User: The target is a short-chain dehydrogenase from Alphaproteobacteria: MSDKTAIIIGASRGLGLGYAKELAGRGYKVIATERSESGDLHQAAETTGSQIEIVKCDVTGADSVAAIRDKCADGSIDLLVVNAGVYGGRKQGLTDLAHGNVADILHTNATAPIQCALTLLPLLKRGGTIAMMSSKMGSIDDSSGGMNLYRISKVAQNMLARSLFENHAKDRGVGVISLHPGWVQTDMGGPDAPLDVDTSVTGMVDVLEAEREPRHVFLNYDGSSVPW

The starting binder is a nanobody: EVQLLESGGGEVQPGGSLRLSCAASGFTIDEVIVSWYRQAPGKQREWVSEIDELGRTDYAESVKGRFTISRDNAKNTLYLQMSSLRAEDTAVYYCAKENFYGDGIPTFHWGQGTLVTVKP

In silico complex, binder last:
């Protein structure tokens, strides 16, 4: 089988771990990162006969991301998934927006993930895809308000993803997808969320494999459009 | 399966100190918001303190300067160091994990609680 290669940033658990397993099951060579050691990720790597290679990486650490850059030749990967984000604390009302909290959340959820994608962009094949894990909560058109730090961080990620596409990825023939995984039974979502990880990830990988033209779009896990 | 197990409660004199622990399993403690709540007899459960994914802490006004929340990520354990305890701090203390999806009100996983009694 002609092996495709994927890099998954943030693969310790939840959606990232799901991506690593699903892509390996589809025959991809997978480079999967963990910030700290994940037993589940290491078990997945053992089960797949070395199809998953594990690398330590903090997406906010420039040296960590640069070290991943050195593991692959330029133009050698088909898919980059950047799966990083935090909820950002309980106090997110308009009267609660503290100066320091805003900076930390924007960096963690927006600027650091985009800088990671920019650093790794040369590894992408022409026709390859970058998936930025976004959220429907980053949609201005579809917003009910609230969760203001988390929402603005995902809006900012979407805006920066547009800049990444227009100014860097487009001329390389690389697409950028802002992708909402649905409401998923991860640590963040909890057991009462409507989707399991396997359903969300299967859908998202189908979407990413179907995206053949370099463009920047905002999509649900099921392929439907999310309004900006 | 999410589980939260509190310990460290007990009786203490006014002005005294206690350290509560909450051993967590089924999730990674530094990837979610974890918090302490308390419920005094005949009262509603009230928020006491939280620590977020970035390690930032916050406190209810009634406990600021006296209580310190912390975590040990290697042990997957949340702590509440309580000092300068007062009679009004008497309550069952609960460790909590917030679940967040959609735009709705968050749901919670709760521990069983640990009783703190500050003698009159």
């Amino acid at each position: 089988m002609s092996d495709k290669t994927a890099i998954i940033i943030g693969a310790s658990r939840g959606l990232g771990l799901g991506y690593a397993k699903e892509l390996a099951g589809r025959g991809y060579k997978v480079i999967a990162t963990e910030r700290s050691e994940s037993g589940d990720l290491h078990q997945a790597a053992e089960t797949t006969g070395s199809q998953i290679e594990i690398v330590k990486c903090d997406v906010t650490g420039a040296d960590s991301v640069a070290a991943i850059r050195d593991k692959c030749a330029d133009g050698s990967i088909d898919l980059l998934v950047v799966n990083a984000g935090v909820y950002g604390g309980r106090k997110q009302g308009l009267t609660d927006l503290a100066h320091g909290n805003v900076a930390d959340i924007l960096h963690t959820n927006a600027t650091a993930p985009i800088q990671c994608a920019l650093t790794l962009l040369p590894l992408l094949k022409r026709g390859g895809t970058i998936a930025m894990m976004s959220s429907k909560m980053g949609s201005i058109d579809d917003s009910s308000g609230g969760m203001n730090l988390y929402r603005i961080s995902k809006v900012a990620q979407n805006m920066l993803a547009r800049s990444l596409f227009e100014n860097h990825a487009k001329d390389r023939g690389v697409g950028v997808i802002s992708l909402h995984p649905g409401w998923v039974q991860t640590d963040m979502g909890g057991p009462d969320a409507p989707l399991d990880v396997d359903t969300s990830v299967t859908g998202m990988v189908d979407v990413l494999e179907a995206e053949r033209e370099p463009r920047h779009v905002f999509l649900n896990y099921d392929g439907s459009s999310v309004p900006w | 399966e999410v589980q939260l197990l509190e310990s460290g409660g007990g009786e203490v004199q006014p002005g005294g100190s206690l350290r509560l622990s909450c051993a967590a399993s089924g999730f990674t403690i530094d990837e979610v918001i974890v918090s302490w709540y308390r419920q005094a007899p005949g009262k509603q459960r009230e928020w006491v303190s939280e620590i977020d994914e970035l390690g930032r802490t916050d406190y209810a006004e009634s406990v600021k300067g006296r209580f310190t929340i912390s975590r040990d990520n290697a042990k997957n354990t949340l702590y509440l160091q309580m000092s300068s305890l007062r009679a009004e701090d008497t309550a069952v203390y609960y460790c909590a994990k917030e679940n967040f999806y959609g735009d709705g009100i968050p749901t919670f996983h709760w521990g069983q609680g640990t009783l703190v009694t500050v003698k009159p």

Where does it sit?

Expert: Mostly on target loops. Its first binding loop, CDR1, meets target Arg13, Arg35 and Asp187. CDR2 follows the target's Val86 to Lys91 loop and reaches the helix carrying Asp104. CDR3 lies along the target's Trp183 to Pro194 loop and extends to Ser144 and Arg151. Numbering is sequential along each chain, with no antibody scheme.

All structures and binding effects here are computed rather than measured. Each mutant is made from the best design so far, the incumbent, and compared with it.

User: What does T28W do in CDR1?

Expert: Binder Thr28 rests against target Arg13, hydrogen bonds to it, and makes a backbone hydrogen bond to target Asp187. The mutant is disfavored by the calculation. It cannot be placed reliably, so the cause is uncertain, but a bulky indole may be a poor replacement for a small hydrogen-bonding side chain.

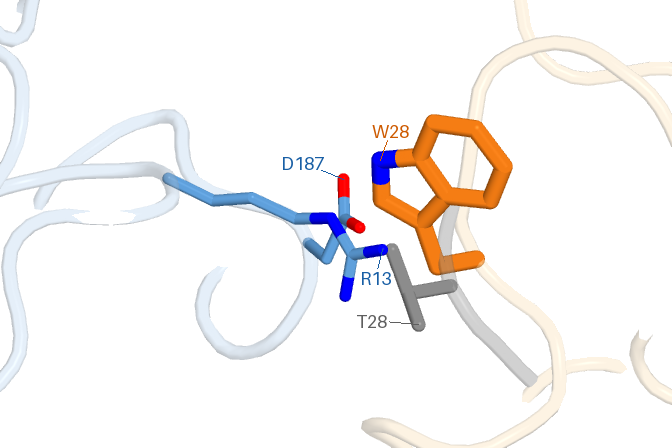
T28W near target Arg13 and Asp187, with the old side chain gray, the new one orange and target residues blue. Dashes in these pictures mark polar contacts in a single prediction; the description keeps to bonds found in a majority of the models.

User: What about P106V in CDR3?

Expert: Binder Pro106 has no consistent contact with the target. The substitution is predicted to be beneficial and enters the incumbent. Val106 only grazes target Tyr87, and binder His109 loses its contact with target Pro191, so the contacts do not explain the gain. Removing proline's backbone constraint may let the loop settle differently.

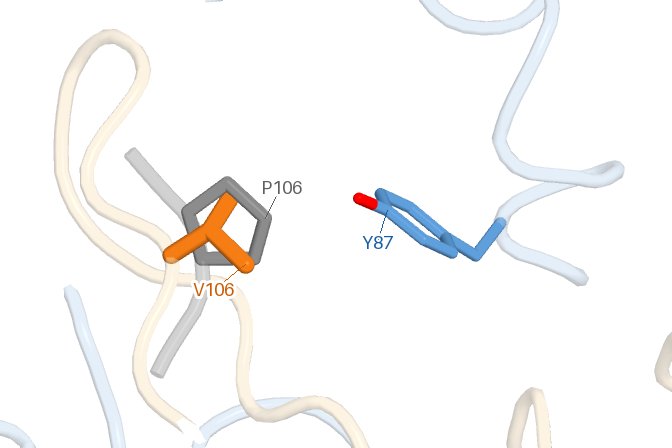
P106V beside target Tyr87.

User: And Y101K?

Expert: Binder Tyr101, in CDR3, lies against target Gly189, Asp192, Ala193 and Pro194. Predicted affinity is lower with lysine. It touches only target Trp183, and binder Asp103 loses its bonds to target Ser144 and Arg151. The broad ring probably covers this loop and steadies CDR3 in a way a flexible cation cannot.

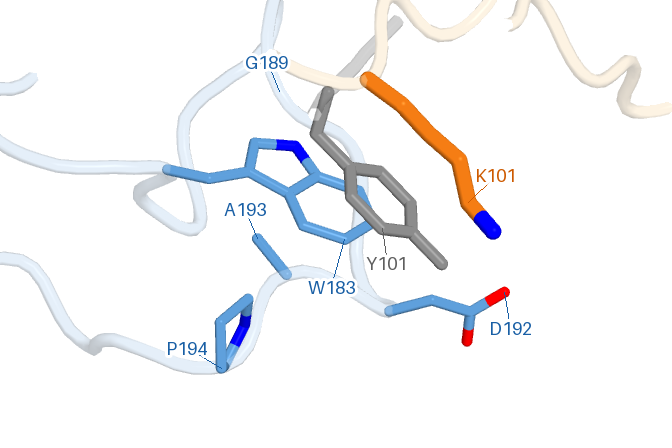
Y101K with target Trp183, Gly189 and Asp192 to Pro194.

User: How does F100M fare next door?

Expert: Binder Phe100 contacts target Tyr87, Met137 and Met147, and its backbone hydrogen bonds to that of target Met188. The substitution is predicted to be neutral, so phenylalanine stays. Methionine keeps all of these except Met137, while binder His109 regains target Pro191. A flexible hydrophobic side chain seems adequate for this methionine-rich patch.

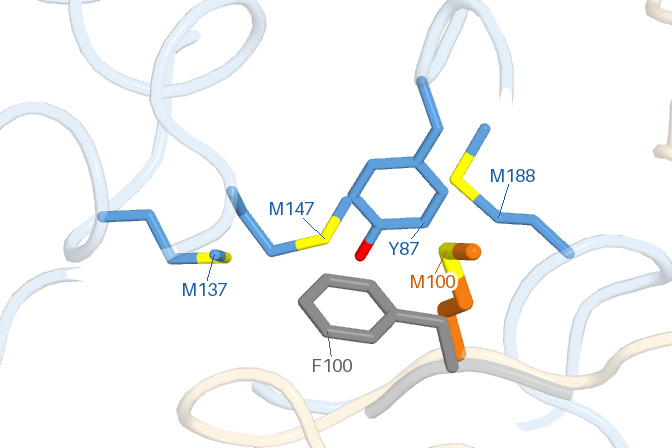
F100M among target Tyr87, Met137, Met147 and Met188.

User: What happens with L54Y in CDR2?

Expert: Binder Leu54 sits against target Val86 and Asp104. The modelled interaction gets weaker. Tyrosine keeps Val86 and trades Asp104 for target Thr108. Binder Glu98 gains a hydrogen bond to target Tyr87, but binder Glu50 and Glu53 lose theirs to the backbone of target Arg90 and Tyr87, respectively. The larger ring may shift CDR2 out of alignment.

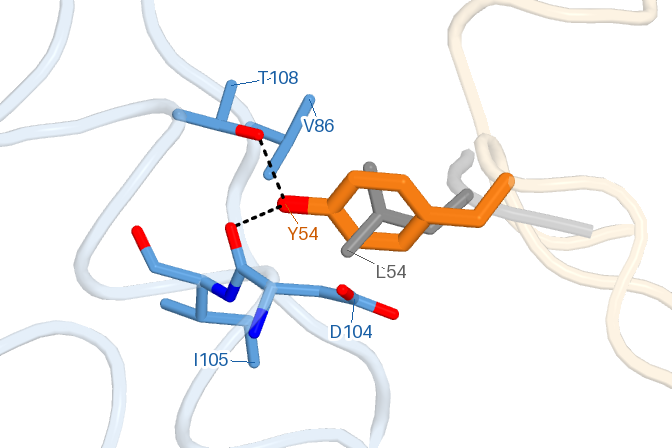
L54Y with target Val86, Asp104, Ile105 and Thr108.

User: And V32F in CDR1?

Expert: Binder Val32 touches target Asp187. This mutant is expected to be a much weaker binder. No dependable bound arrangement emerges, so its contacts are unknown. Plausibly, the space that holds a valine is too tight for a phenyl ring.

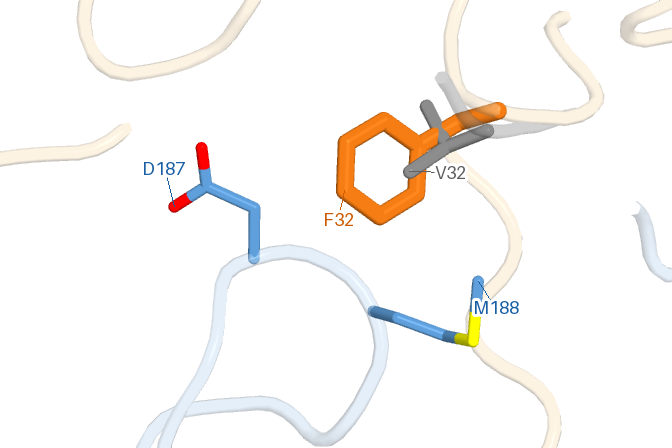
V32F near target Asp187 and Met188.

User: What does E53W do?

Expert: Binder Glu53, in CDR2, lies against target Val86 and Tyr87 and hydrogen bonds to the backbone of target Tyr87 and Gly88. The calculation strongly disfavors tryptophan and gives no trustworthy placement. A carboxylate can accept hydrogen bonds from backbone amides, and losing that ability is a likely cause.

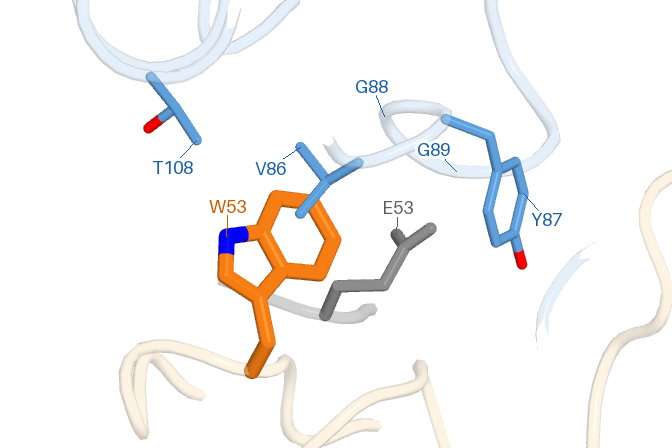
E53W with target Val86 to Gly89 and Thr108.

User: And E53L at the same position?

Expert: This replaces the same glutamate, with its bonds to the target backbone, by a nonpolar residue of similar size. Predicted affinity is far lower, and the binding geometry is again uncertain. Bulk alone is unlikely to explain both mutants, which suggests that the polar bonds are what matter. Glu53 stays.

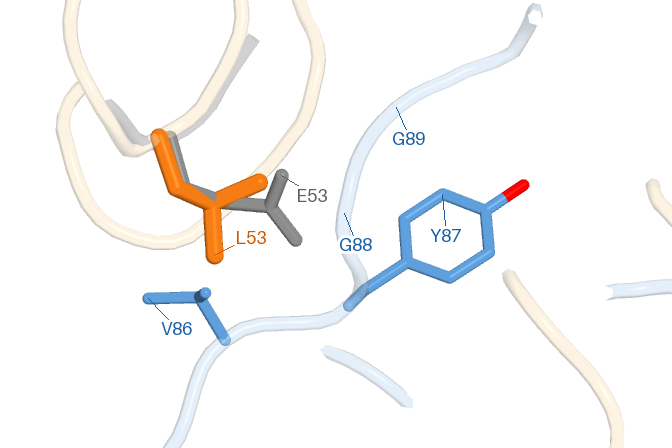
E53L beside target Val86, Tyr87, Gly88 and Gly89.

User: What about its neighbor, D52N?

Expert: Binder Asp52 only brushes target Gly88 and Gly89. The modelled interaction gets stronger, and D52N joins P106V in the incumbent. Asn52 settles against Gly88 and hydrogen bonds to its backbone, although binder Glu50 loses a salt bridge to target Arg90. Unlike a carboxylate, an amide can donate a hydrogen bond, which probably suits this exposed stretch of backbone.

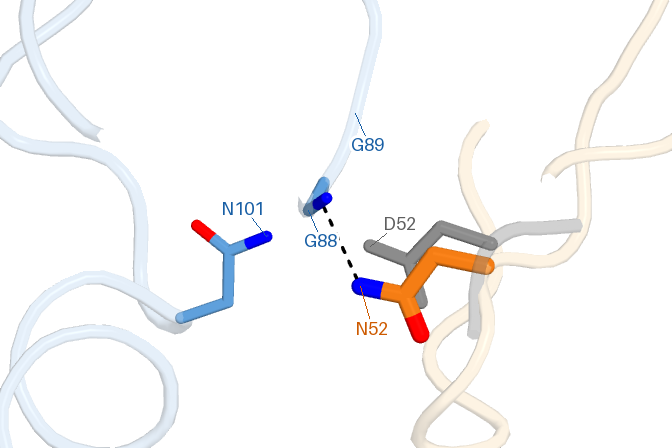
D52N with target Gly88, Gly89 and Asn101.

User: How does R56Y compare?

Expert: In the incumbent, Arg56 of CDR2 touches target Asn101 and forms a salt bridge with target Asp104. Predicted affinity is about the same, so arginine remains. Tyrosine lies against target Gly100, Asn101 and Asp104 and hydrogen bonds to Asp104, while binder Leu54 gains target Ile105. These contacts apparently offset the lost salt bridge.

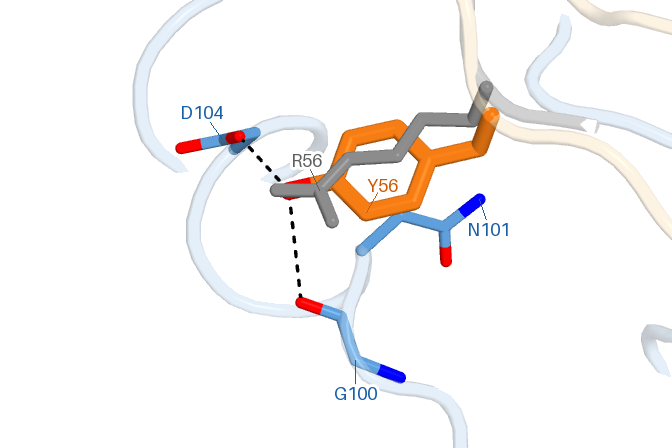
R56Y beside target Gly100, Asn101 and Asp104.

User: What does F100M do with Asn52 in the binder?

Expert: Binder Phe100 now contacts target Tyr87, Met137, Met147, Tyr150 and Met188, with the same backbone bond to Met188. The calculation has no clear preference, and the incumbent stands. Methionine reproduces all these contacts, though binder Tyr101 loses target Gly189. Both comparisons suggest that an aromatic ring is not essential here.

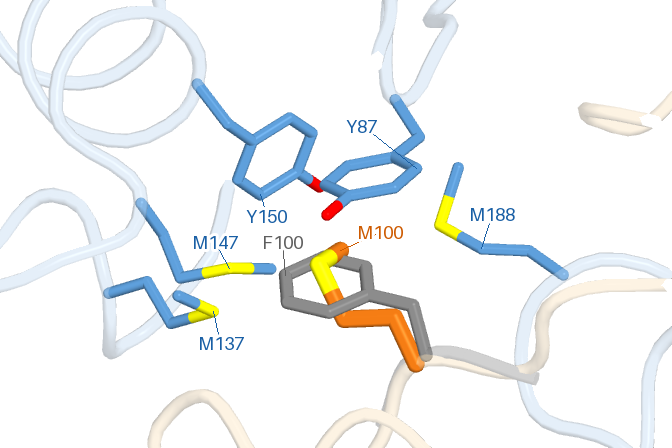
F100M among target Tyr87, Met137, Met147, Tyr150 and Met188.

User: And Y101R?

Expert: Binder Tyr101 here spans target Trp183, Gly189, Asp192, Ala193 and Pro194. The substitution is predicted to be deleterious. Arginine retains only Trp183, and binder Asp103 again parts from target Ser144 and Arg151. The echo of lysine supports a role for the ring, though a positive charge might also draw Asp103 away from its partners.

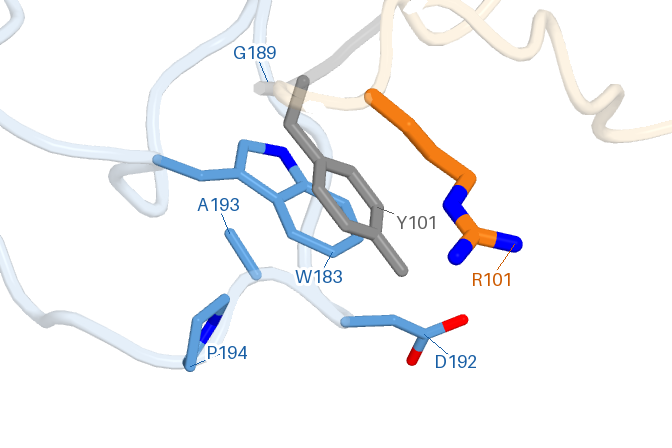
Y101R with target Trp183, Gly189 and Asp192 to Pro194.

User: What happens with N99Y?

Expert: Binder Asn99, in CDR3, touches only target Gly190. The mutant is expected to be a stronger binder and becomes the incumbent. Tyr99 stretches along target Asp187, Met188, Gly189, Gly190 and Pro191. Glycines leave the backbone accessible, probably offering a good surface for a flat ring.

Nearby contacts rearrange too. Binder Thr28 and Lys97 lose hydrogen bonds to target Asp187, though Lys97 now rests against it. Binder Glu31 gains a backbone hydrogen bond to target Arg13 but comes close to the similarly charged Asp187.

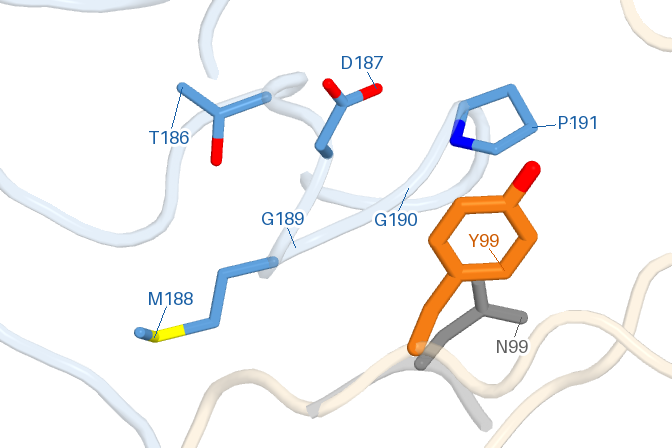
N99Y alongside target Thr186 to Pro191.

User: What about F27Y in CDR1?

Expert: Binder Phe27 by now makes only glancing contact with target Asp187. The modelled interaction is essentially unchanged, and the substitution is not kept. Tyr27 has no persistent target contact, so its hydroxyl seems to add nothing. Shifts elsewhere may cancel: binder Glu31, for example, gains a salt bridge to target Arg35 but loses packing against target Arg13.

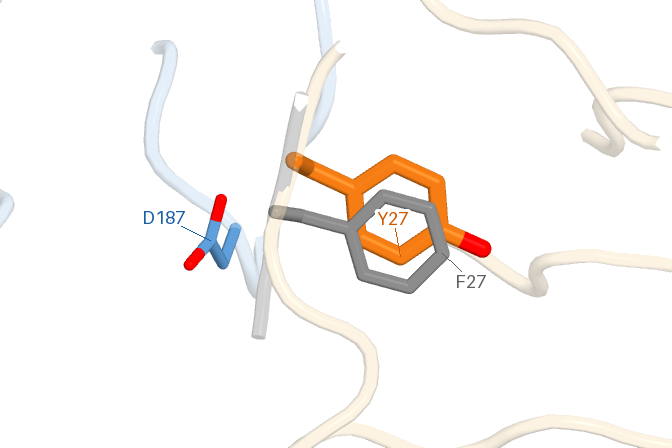
F27Y near target Asp187.

User: How does R56Y fare with Tyr99 in the binder?

Expert: Binder Arg56 now rests against target Gly100 and Asn101, without the salt bridge. The substitution is again predicted to be neutral and is left out. Tyrosine keeps both contacts and adds packing and a hydrogen bond with target Asp104. The contacts do not explain why this brings no gain.

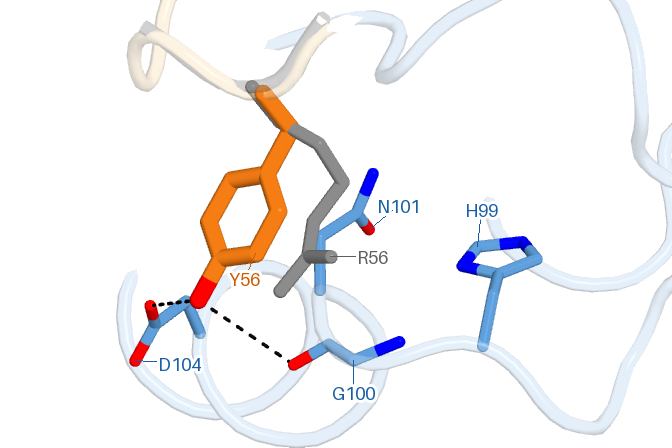
R56Y with target His99, Gly100, Asn101 and Asp104.

User: And D103W in CDR3?

Expert: Binder Asp103 hydrogen bonds to target Ser144 and forms a salt bridge with target Arg151. Predicted affinity is lower. Tryptophan exchanges both for contact with target Trp183. Binder Tyr99 also loses target Gly189, and binder Tyr101 loses target Ala193 and a hydrogen bond to the Asp192 backbone. The small acid probably anchors CDR3 so that its tyrosines sit well.

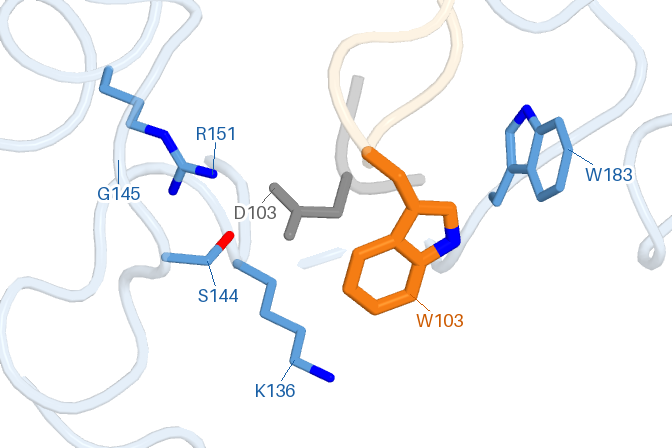
D103W near target Ser144, Arg151 and Trp183.

User: What does L54W do?

Expert: Binder Leu54 nestles against target Val86, Asp104 and Ile105. The mutant is disfavored by the calculation. Tryptophan keeps those partners, adds target Gly88, Asn101 and Thr108, and hydrogen bonds to Thr108. Some polar contacts form elsewhere, but binder Val32 loses target Asp187, and binder Glu50 loses its bond to the target Arg90 backbone, as with L54Y. A large ring here seems to gain local contact at the expense of the wider fit.

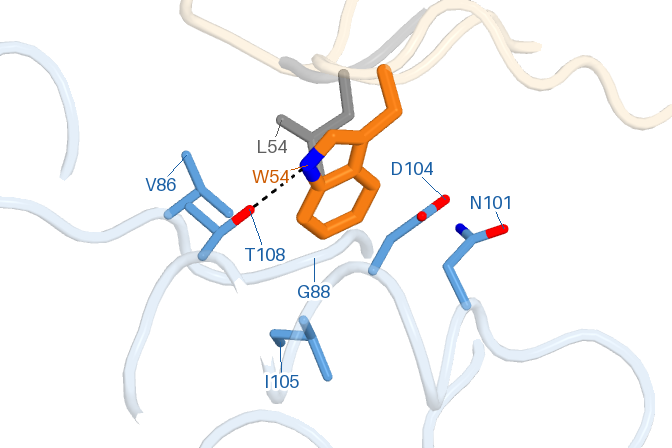
L54W among target Val86, Gly88, Asn101, Asp104, Ile105 and Thr108.

User: Which design comes out best overall?

Expert: The incumbent carrying D52N, N99Y and P106V: EVQLLESGGGEVQPGGSLRLSCAASGFTIDEVIVSWYRQAPGKQREWVSEINELGRTDYAESVKGRFTISRDNAKNTLYLQMSSLRAEDTAVYYCAKEYFYGDGIVTFHWGQGTLVTVKP

Its predicted affinity is far higher than that of the starting nanobody, and its interface is modelled with moderate confidence.

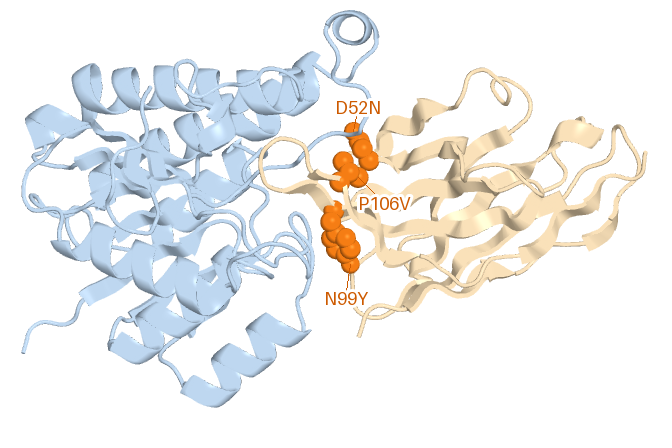
The final complex, with the target pale blue, the binder pale orange and the side chains from D52N, N99Y and P106V as orange spheres.

User: What does this target want from a binder?

Expert: The predictions favor a close fit to two glycine-rich target loops. Along target Val86 to Lys91, they favor polar side chains that bond to backbone, especially binder Asn52 and Glu53, with a moderately sized Leu54 beside them. Binder Ile33, Trp47, Glu50 and Asp58 also contact this loop, though no mutant tests them.

Along target Trp183 to Pro194, they favor flat rings, binder Tyr99 and Tyr101, supported by an acidic Asp103 facing target Ser144 and Arg151. Valine is preferred to proline at binder position 106, for unclear reasons. The binder tolerates phenylalanine or methionine at 100, arginine or tyrosine at 56, and phenylalanine or tyrosine at 27.

The predictions weigh most heavily against nonpolar replacements for binder Glu53 and phenylalanine in place of Val32. They also disfavor cations at binder position 101, tryptophan at 28 or 103, and large aromatics at 54, even when those add contacts.